Side-chain preferences of a minibinder against ClpS

The target was the bacterial ATP-dependent Clp protease adapter protein ClpS: MHDVDAPDKLRQALPLSGMTRPPDPQEEDDPDLAVQTSDPELAEPPLYKVVLHNDDFTPMEFVVEVLQSFFSMDNEKAVQVMLAVHTQGKATCGIFTRDIAETKSHQVNQYARECQHPLLCDIDAAD

The starting design was an 88-residue minibinder: MSREERERRAREFLRRFKEDLVEALRGVEDEEEKKRRLREVLRKYAGEMFKMYGAAFGRFFSELIRLARKYGVDVEEVLRELAKAFAQ

Backbone model:
Amino acid sequence: MHDVDAPDKLRQALPLSGMTRPPDPQEEDDPDLAVQTSDPELAEPPLYKVVLHNDDFTPMEFVVEVLQSFFSMDNEKAVQVMLAVHTQGKATCGIFTRDIAETKSHQVNQYARECQHPLLCDIDAAD
Amino acid sequence: MSREERERRAREFLRRFKEDLVEALRGVEDEEEKKRRLREVLRKYAGEMFKMYGAAFGRFFSELIRLARKYGVDVEEVLRELAKAFAQ
Repeated sequence: MHDVDAPDKLRQALPLSGMTRPPDPQEEDDPDLAVQTSDPELAEPPLYKVVLHNDDFTPMEFVVEVLQSFFSMDNEKAVQVMLAVHTQGKATCGIFTRDIAETKSHQVNQYARECQHPLLCDIDAAD
Repeated sequence: MSREERERRAREFLRRFKEDLVEALRGVEDEEEKKRRLREVLRKYAGEMFKMYGAAFGRFFSELIRLARKYGVDVEEVLRELAKAFAQ
């Protein structure tokens, strides 16, 4: 049994202190196949944060409603995030894969415009 | 509502809120009593507070935090009590 030895294989989600892990150095010349640099493909999928921005015209209760409806926050959490939007200019509502983050952002913006508010929601890389 | 009217209304709301909060907290040393009085004042103003547009709310929030610090109320407790007031 190789215990911790397989740092080059399924340990790709491993401790990452600049370790030697990345599995083997890959081939450099296989343009086809789906074999290209498989090591980087073992990294976790990129994540995106969904961000609400402050403005002077959206009522605070609408912001809380959005946070509860689209991000499943309970009331106390939603108010805390709404206050952060106000005091910091923006706040993160959640972190998702790109497709989900884009969908959430779009739904929030569409709902805000239907209710005639300028509230803006966009996404940003989670890093 | 006109801009001038909105501003006048926000100033009057802020004045009344400030007076009530000062009166509730002045001279109170017990932490649980401060929390109770803070909660009562926040509930009195909660309905209008959360209907305010962002700029007016910002002025209200800044004054709430300033007065809470002046009278020794922890900011995290203020946020918790504000959230409770909004939920009702």

The site on ClpS comprised a loop from Asp55 to Pro59 and a helical surface, where the nonpolar Met60, Val64, Val79, Met82 and Leu83 lay among Glu61, Asn75, Glu76, His86 and Thr87. In the starting model, binder residues 50 to 55, running from helix 2 through a loop into helix 3, met the target between Asp56 and Glu61, partly through backbone hydrogen bonds. Binder Phe57 and Phe61 in helix 3, and Leu82, Ala83 and Phe86 in helix 4, rested on the helical surface.

All structures and binding effects described here were inferred by computation, and none was measured. Each step applied mutations to the baseline, meaning the best design up to that point.

1. Y53Q/F86Y was predicted to weaken binding. In the baseline, Tyr53 of the binder loop lay against target Phe57, and Phe86 of helix 4 against target Val79. The variant could not be placed reliably, so its contacts were unknown. Both mutations added polarity at nonpolar contacts, a plausible cost that could not be assigned to either alone.

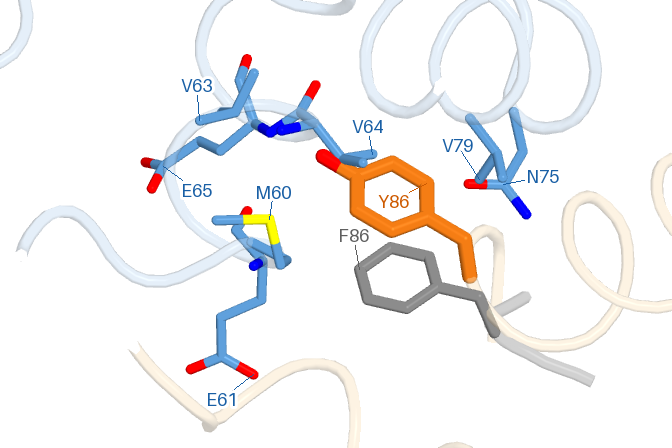
F86Y, with the variant laid onto the baseline pose, showing the old side chain in gray, the new one in orange and target residues, including Val64 and Val79, in blue. Here and below, any dashes link polar atoms that lie close in one sampled model; the text counts only contacts that most of the models share.

2. Y53P/G58Q was predicted to strengthen binding and became the baseline. Pro53 kept the contact with target Phe57, while Gln58 in helix 3 only grazed target Asn54 and His86, without glycine's backbone hydrogen bond to His86. The backbone bond to target Met60 passed from binder Met52 to Phe50. Proline may have stiffened the loop and glutamine steadied the helix, but their contributions were not separated.

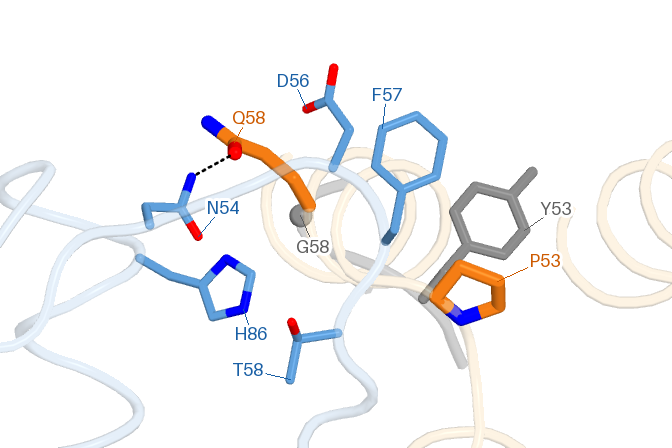
Y53P/G58Q beside target Asn54, Phe57 and His86.

3. With G54Q, predicted affinity fell sharply. Gly54, at the start of binder helix 3, had formed backbone hydrogen bonds with target Asp56 and Thr58. Glutamine leaned on Asp56 and kept that bond but lost the one to Thr58, and binder Phe50 lost its bond to target Met60. Although contacts appeared near the binder's C-terminus, the added side chain seemed to hinder the close approach of the backbones.

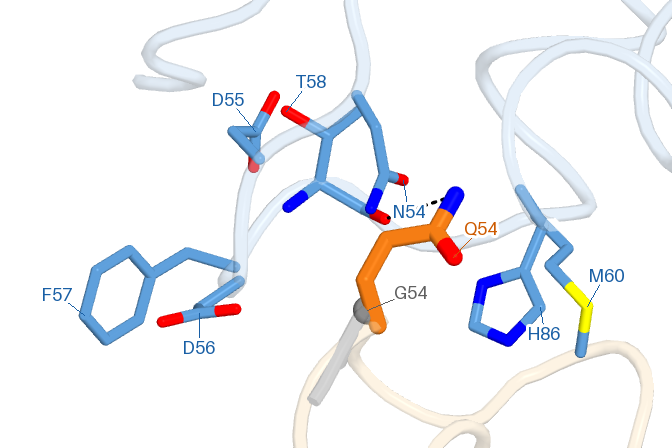
G54Q among target Asp56, Thr58 and Met60.

4. M52V was expected to reduce affinity. Methionine and valine at this binder loop position both made only marginal contact with target Thr58, Pro59 and Met60, so the contacts did not explain the result.

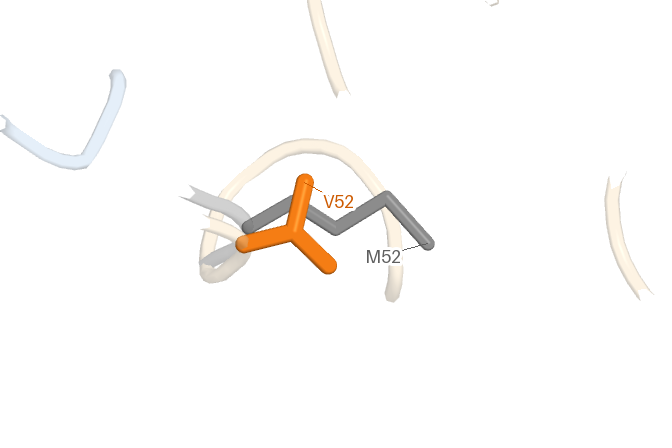
M52V, with no target residue near enough to be drawn.

5. F57Y/A87G was predicted to be strongly deleterious. Binder Phe57 had nestled among target Met60, Met82, Leu83 and His86, whereas Ala87, near the binder's C-terminus, only brushed target Asn75. No dependable model of the complex emerged. A hydroxyl in largely nonpolar surroundings, a looser end to helix 4, or both might have been responsible.

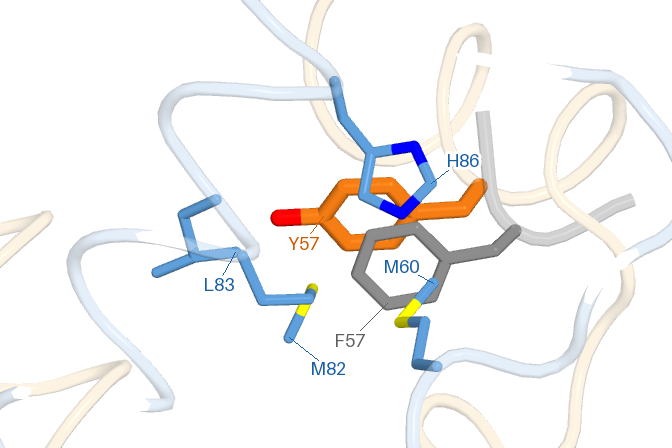
F57Y with target Met60, Met82, Leu83 and His86.

6. Q58L/F86L brought a large fall in predicted affinity. The binder shifted on the target: its residue 58 left target Asn54 and His86 for Glu61, Val64 and Glu65, while its residue 86 kept target Val79 but exchanged Glu61 and Val64 for Glu76. Binder Phe50 lost its backbone bonds to target Met60 and Glu61, which the new leucine contacts apparently did not replace.

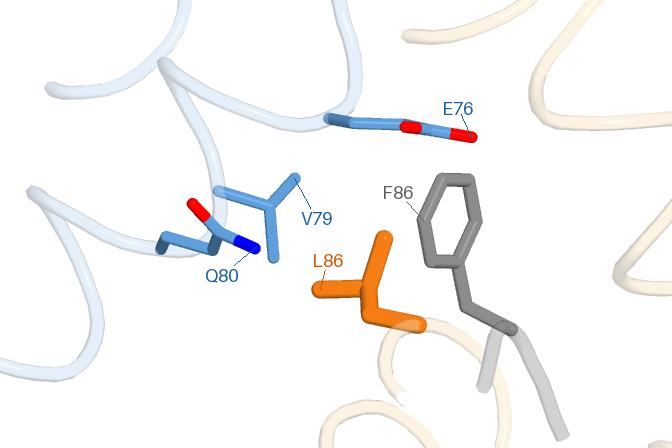
F86L near target Glu76, Val79 and Gln80, with the old binder laid onto the new pose.

7. G54L was predicted to weaken binding greatly. In place of glycine's backbone bonds to target Asp56 and Thr58, leucine pressed against target Asn54 and Met60. Other contacts were rearranged, with binder Phe61 leaving target Leu83 and binder Phe86 reaching it. Nonpolar bulk appeared to be a poor exchange for backbone pairing with the target loop.

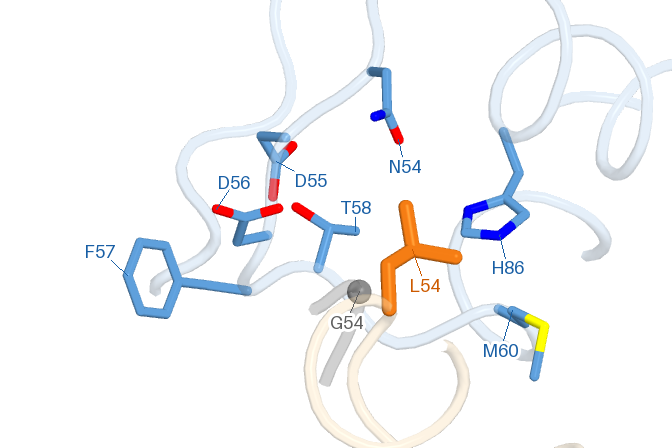
G54L with target Asn54, Asp56, Thr58 and Met60.

8. For F50W, predicted affinity fell. Phe50, near the end of binder helix 2, had touched target Met82 and bonded to the backbone of Met60 and Glu61. Tryptophan lay instead against target Glu61, Val64 and Val79 and retained only the Glu61 bond, suggesting that the larger ring was accommodated at the backbone's expense.

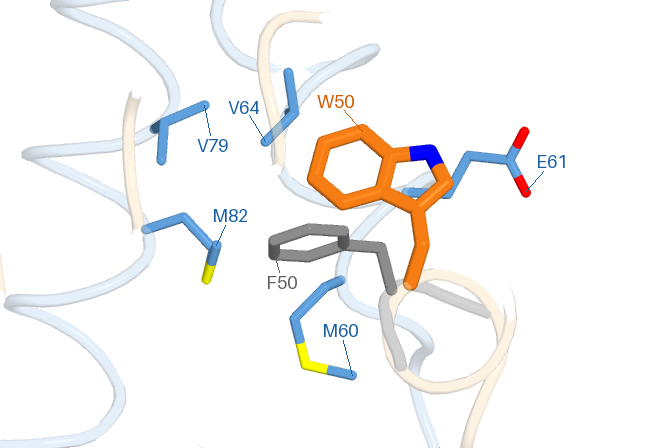
F50W among target Met60, Glu61, Val64, Val79 and Met82.

9. F50L/F57N was expected to reduce affinity severely. Leu50 touched target Met60 but lacked the backbone bonds of Phe50. Asn57 still met target Met60 and formed a backbone hydrogen bond to His86, yet no longer reached Met82 or Leu83. Binder Pro53 and Gly54 also lost contacts with the target loop. Either mutation could have caused the decline.

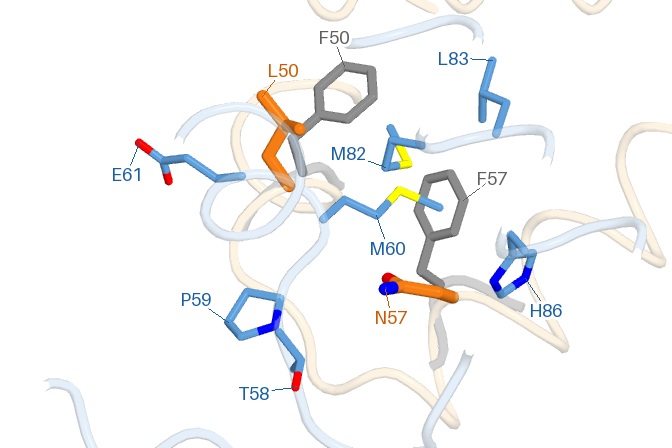
F50L/F57N with target Met60, Glu61, Met82, Leu83 and His86.

10. F50M was predicted to be beneficial and joined Y53P/G58Q in the baseline. Met50 preserved the backbone bonds to target Met60 and Glu61 while packing against those residues and Val64. Binder Met52 regained its bond to target Met60, although binder Lys51 and Ala83 lost packing contacts. A flexible, unbranched side chain probably fitted this surface more easily than an aromatic ring.

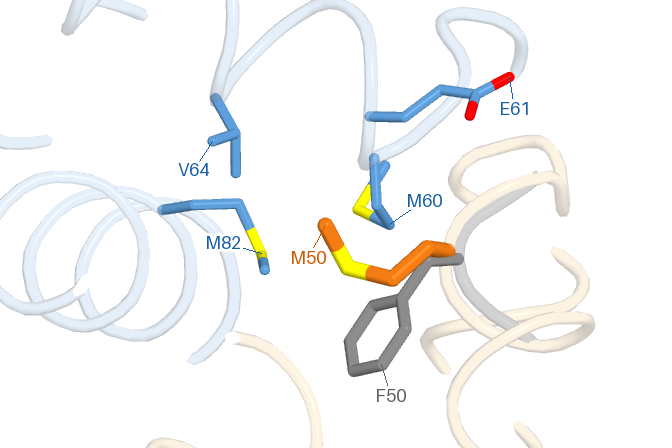
F50M beside target Met60, Glu61, Val64 and Met82.

11. With G54R/F57Y, predicted affinity dropped steeply. Binder Gly54 had paired with the target loop, and binder Phe57 had sat among target Met60, Met82, Leu83 and His86. The variant's placement was uncertain. Arginine's bulk and tyrosine's hydroxyl were both plausible causes, in line with steps 3, 5 and 7.

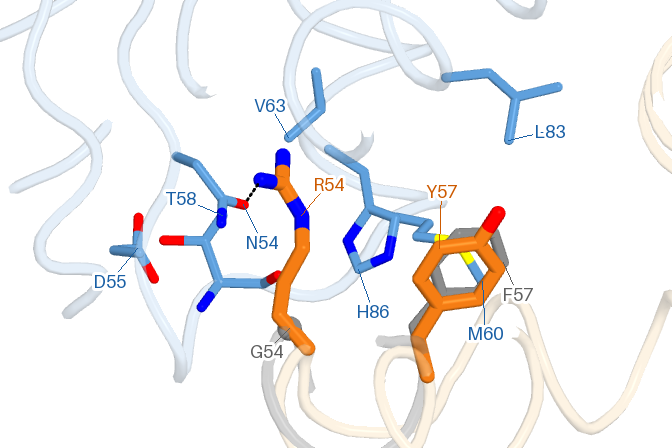
G54R/F57Y near target Asn54, Thr58, Met60, Leu83 and His86.

12. M50H/K51L was predicted to weaken binding markedly. In binder helix 2, Met50 had supplied backbone bonds and packing around target Met60 and Glu61, while Lys51 only skimmed target Pro59 and Glu61. The new contacts could not be modelled with confidence. Histidine may have been too polar for the patch, and leucine removed a positive charge near the target glutamate.

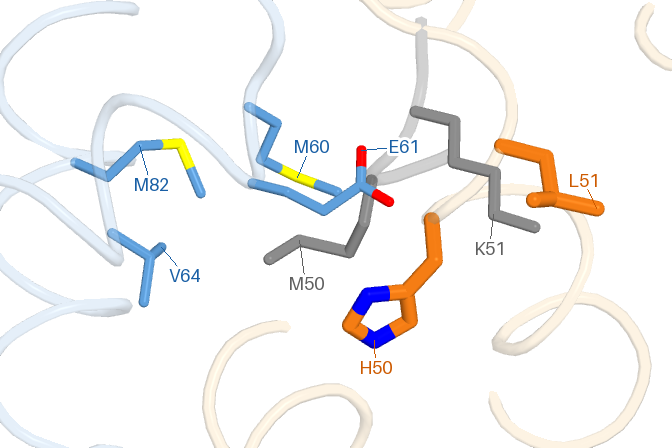
M50H/K51L with target Met60, Glu61, Val64 and Met82.

13. K34M/P53Y was expected to reduce affinity substantially. Residue 34 in binder helix 2 had no persistent target contact before or after. Tyr53 met target Phe57 as proline had, but binder Met50 lost its backbone bond and packing with target Met60. This was consistent with proline shaping the loop, although an indirect effect of K34M could not be excluded.

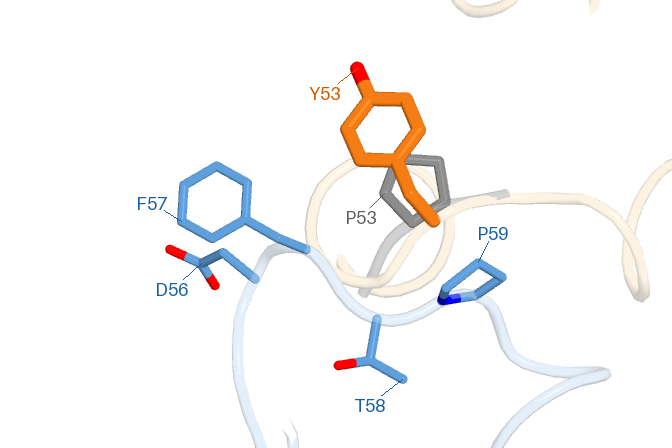
P53Y beside target Asp56, Phe57, Thr58 and Pro59.

14. G54K was predicted to be highly deleterious. Lysine hydrogen-bonded to target Asn54 and lay against Asp56 and Met60, but glycine's backbone bonds disappeared. So did those from binder Met50 and Met52 to target Met60, along with the contact of Pro53 with target Phe57. Polar, nonpolar and charged replacements had all fared poorly, which pointed to a lack of room or a backbone shape suited to glycine.

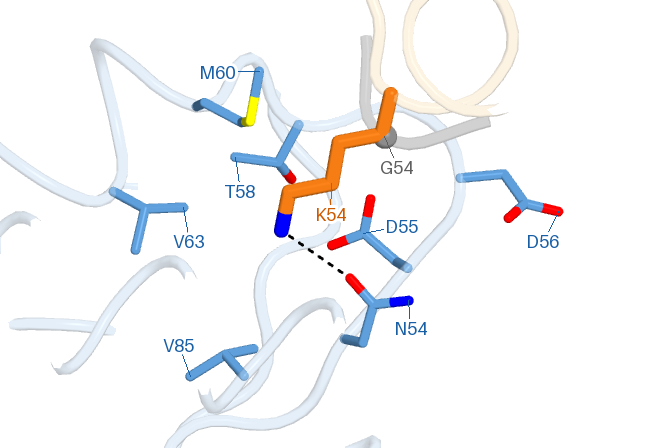
G54K among target Asn54, Asp56, Thr58 and Met60.

15. P53E lowered predicted affinity by a wide margin. Proline had rested on target Phe57, and the variant had no trustworthy placement. Glutamate presumably loosened the binder loop while offering a negative charge to an aromatic ring preceded by target Asp55 and Asp56.

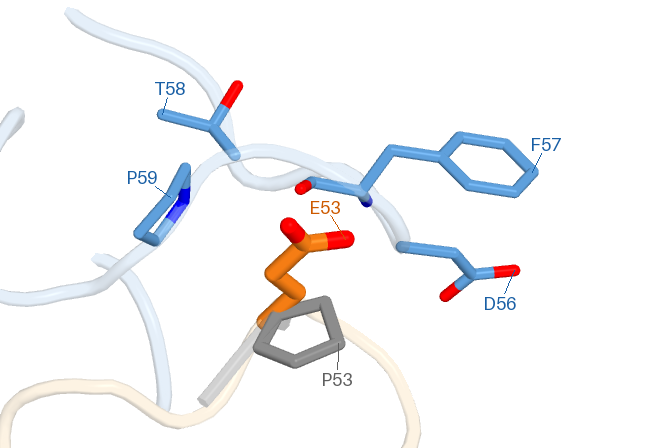
P53E near target Asp56 and Phe57, with the variant laid onto the baseline pose.

16. With L82M, predicted affinity rose sharply, and the mutation was carried into the baseline. Like leucine, the methionine in binder helix 4 lay against target Leu83. Farther along, binder Ala87 gained contact with target Glu76 and binder Gln88 a backbone hydrogen bond to target Asn75, while binder Phe86 left target Met82. The more pliable side chain may have let the binder's C-terminus settle onto the target.

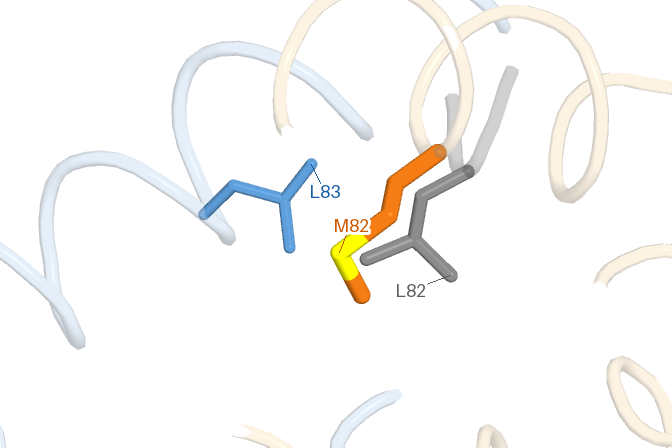
L82M against target Leu83.

17. F57T was predicted to weaken binding greatly. Threonine in binder helix 3 retained contact with target Met60 and His86 but fell short of Leu83. Binder Phe61 gained contact with these same residues, yet the backbone bonds from binder Met52 to target Met60 and from binder Gly54 to target Thr58 were lost. A small polar side chain seemed unable to fill the space left by the ring.

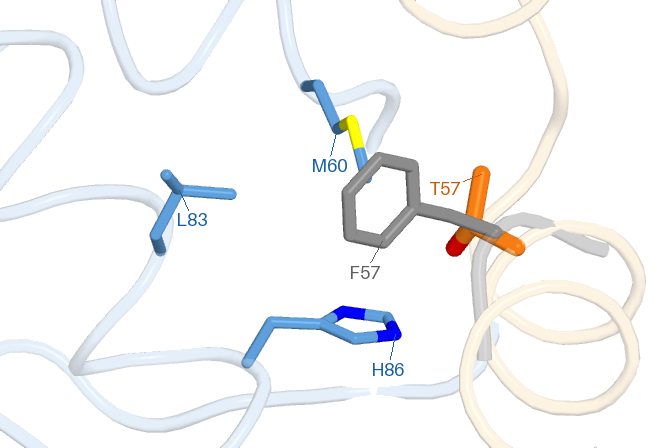
F57T with target Met60, Leu83 and His86.

The best design, from step 16, carried F50M/Y53P/G58Q/L82M, had a confidently modelled interface and was predicted to bind far more strongly than the start: MSREERERRAREFLRRFKEDLVEALRGVEDEEEKKRRLREVLRKYAGEMMKMPGAAFQRFFSELIRLARKYGVDVEEVLREMAKAFAQ

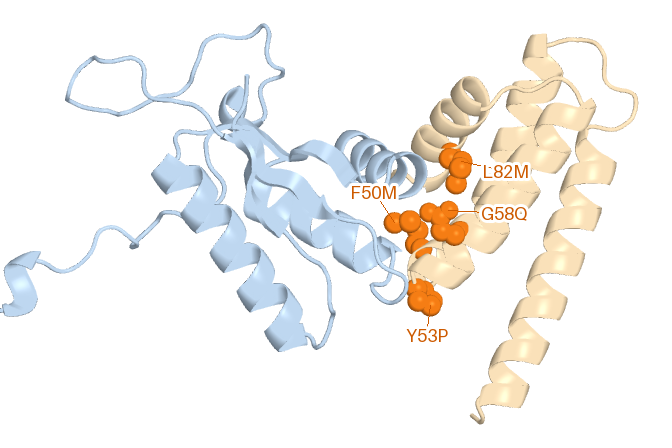
The whole final complex, with the target in pale blue, the binder in pale orange and the side chains that differ from the start as orange spheres.

Overall, the predictions favored a binder whose residues 50 to 55 paired backbone to backbone with target Asp56, Thr58, Met60 and Glu61. In that binder segment they preferred flexible methionine to phenylalanine or tryptophan at 50, methionine to valine at 52, and glycine to every replacement tried at 54. Binder Lys51 formed a salt bridge with target Glu61 in the final model. Binder Pro53, against target Phe57, and Gln58, finally hydrogen-bonded to target His86, were favored as a pair.

On the target's helical surface, the predictions favored sizeable nonpolar side chains: phenylalanine at binder position 57, among target Met60, Leu83 and His86, and methionine at binder position 82, on target Leu83. Binder Phe86 remained on target Val79, though its alternatives were tested only alongside other mutations. The clearest changes to avoid in the binder were a bulky side chain at 54, glutamate at 53 and a small polar residue at 57, and new side-chain contacts generally did not compensate for lost backbone pairing.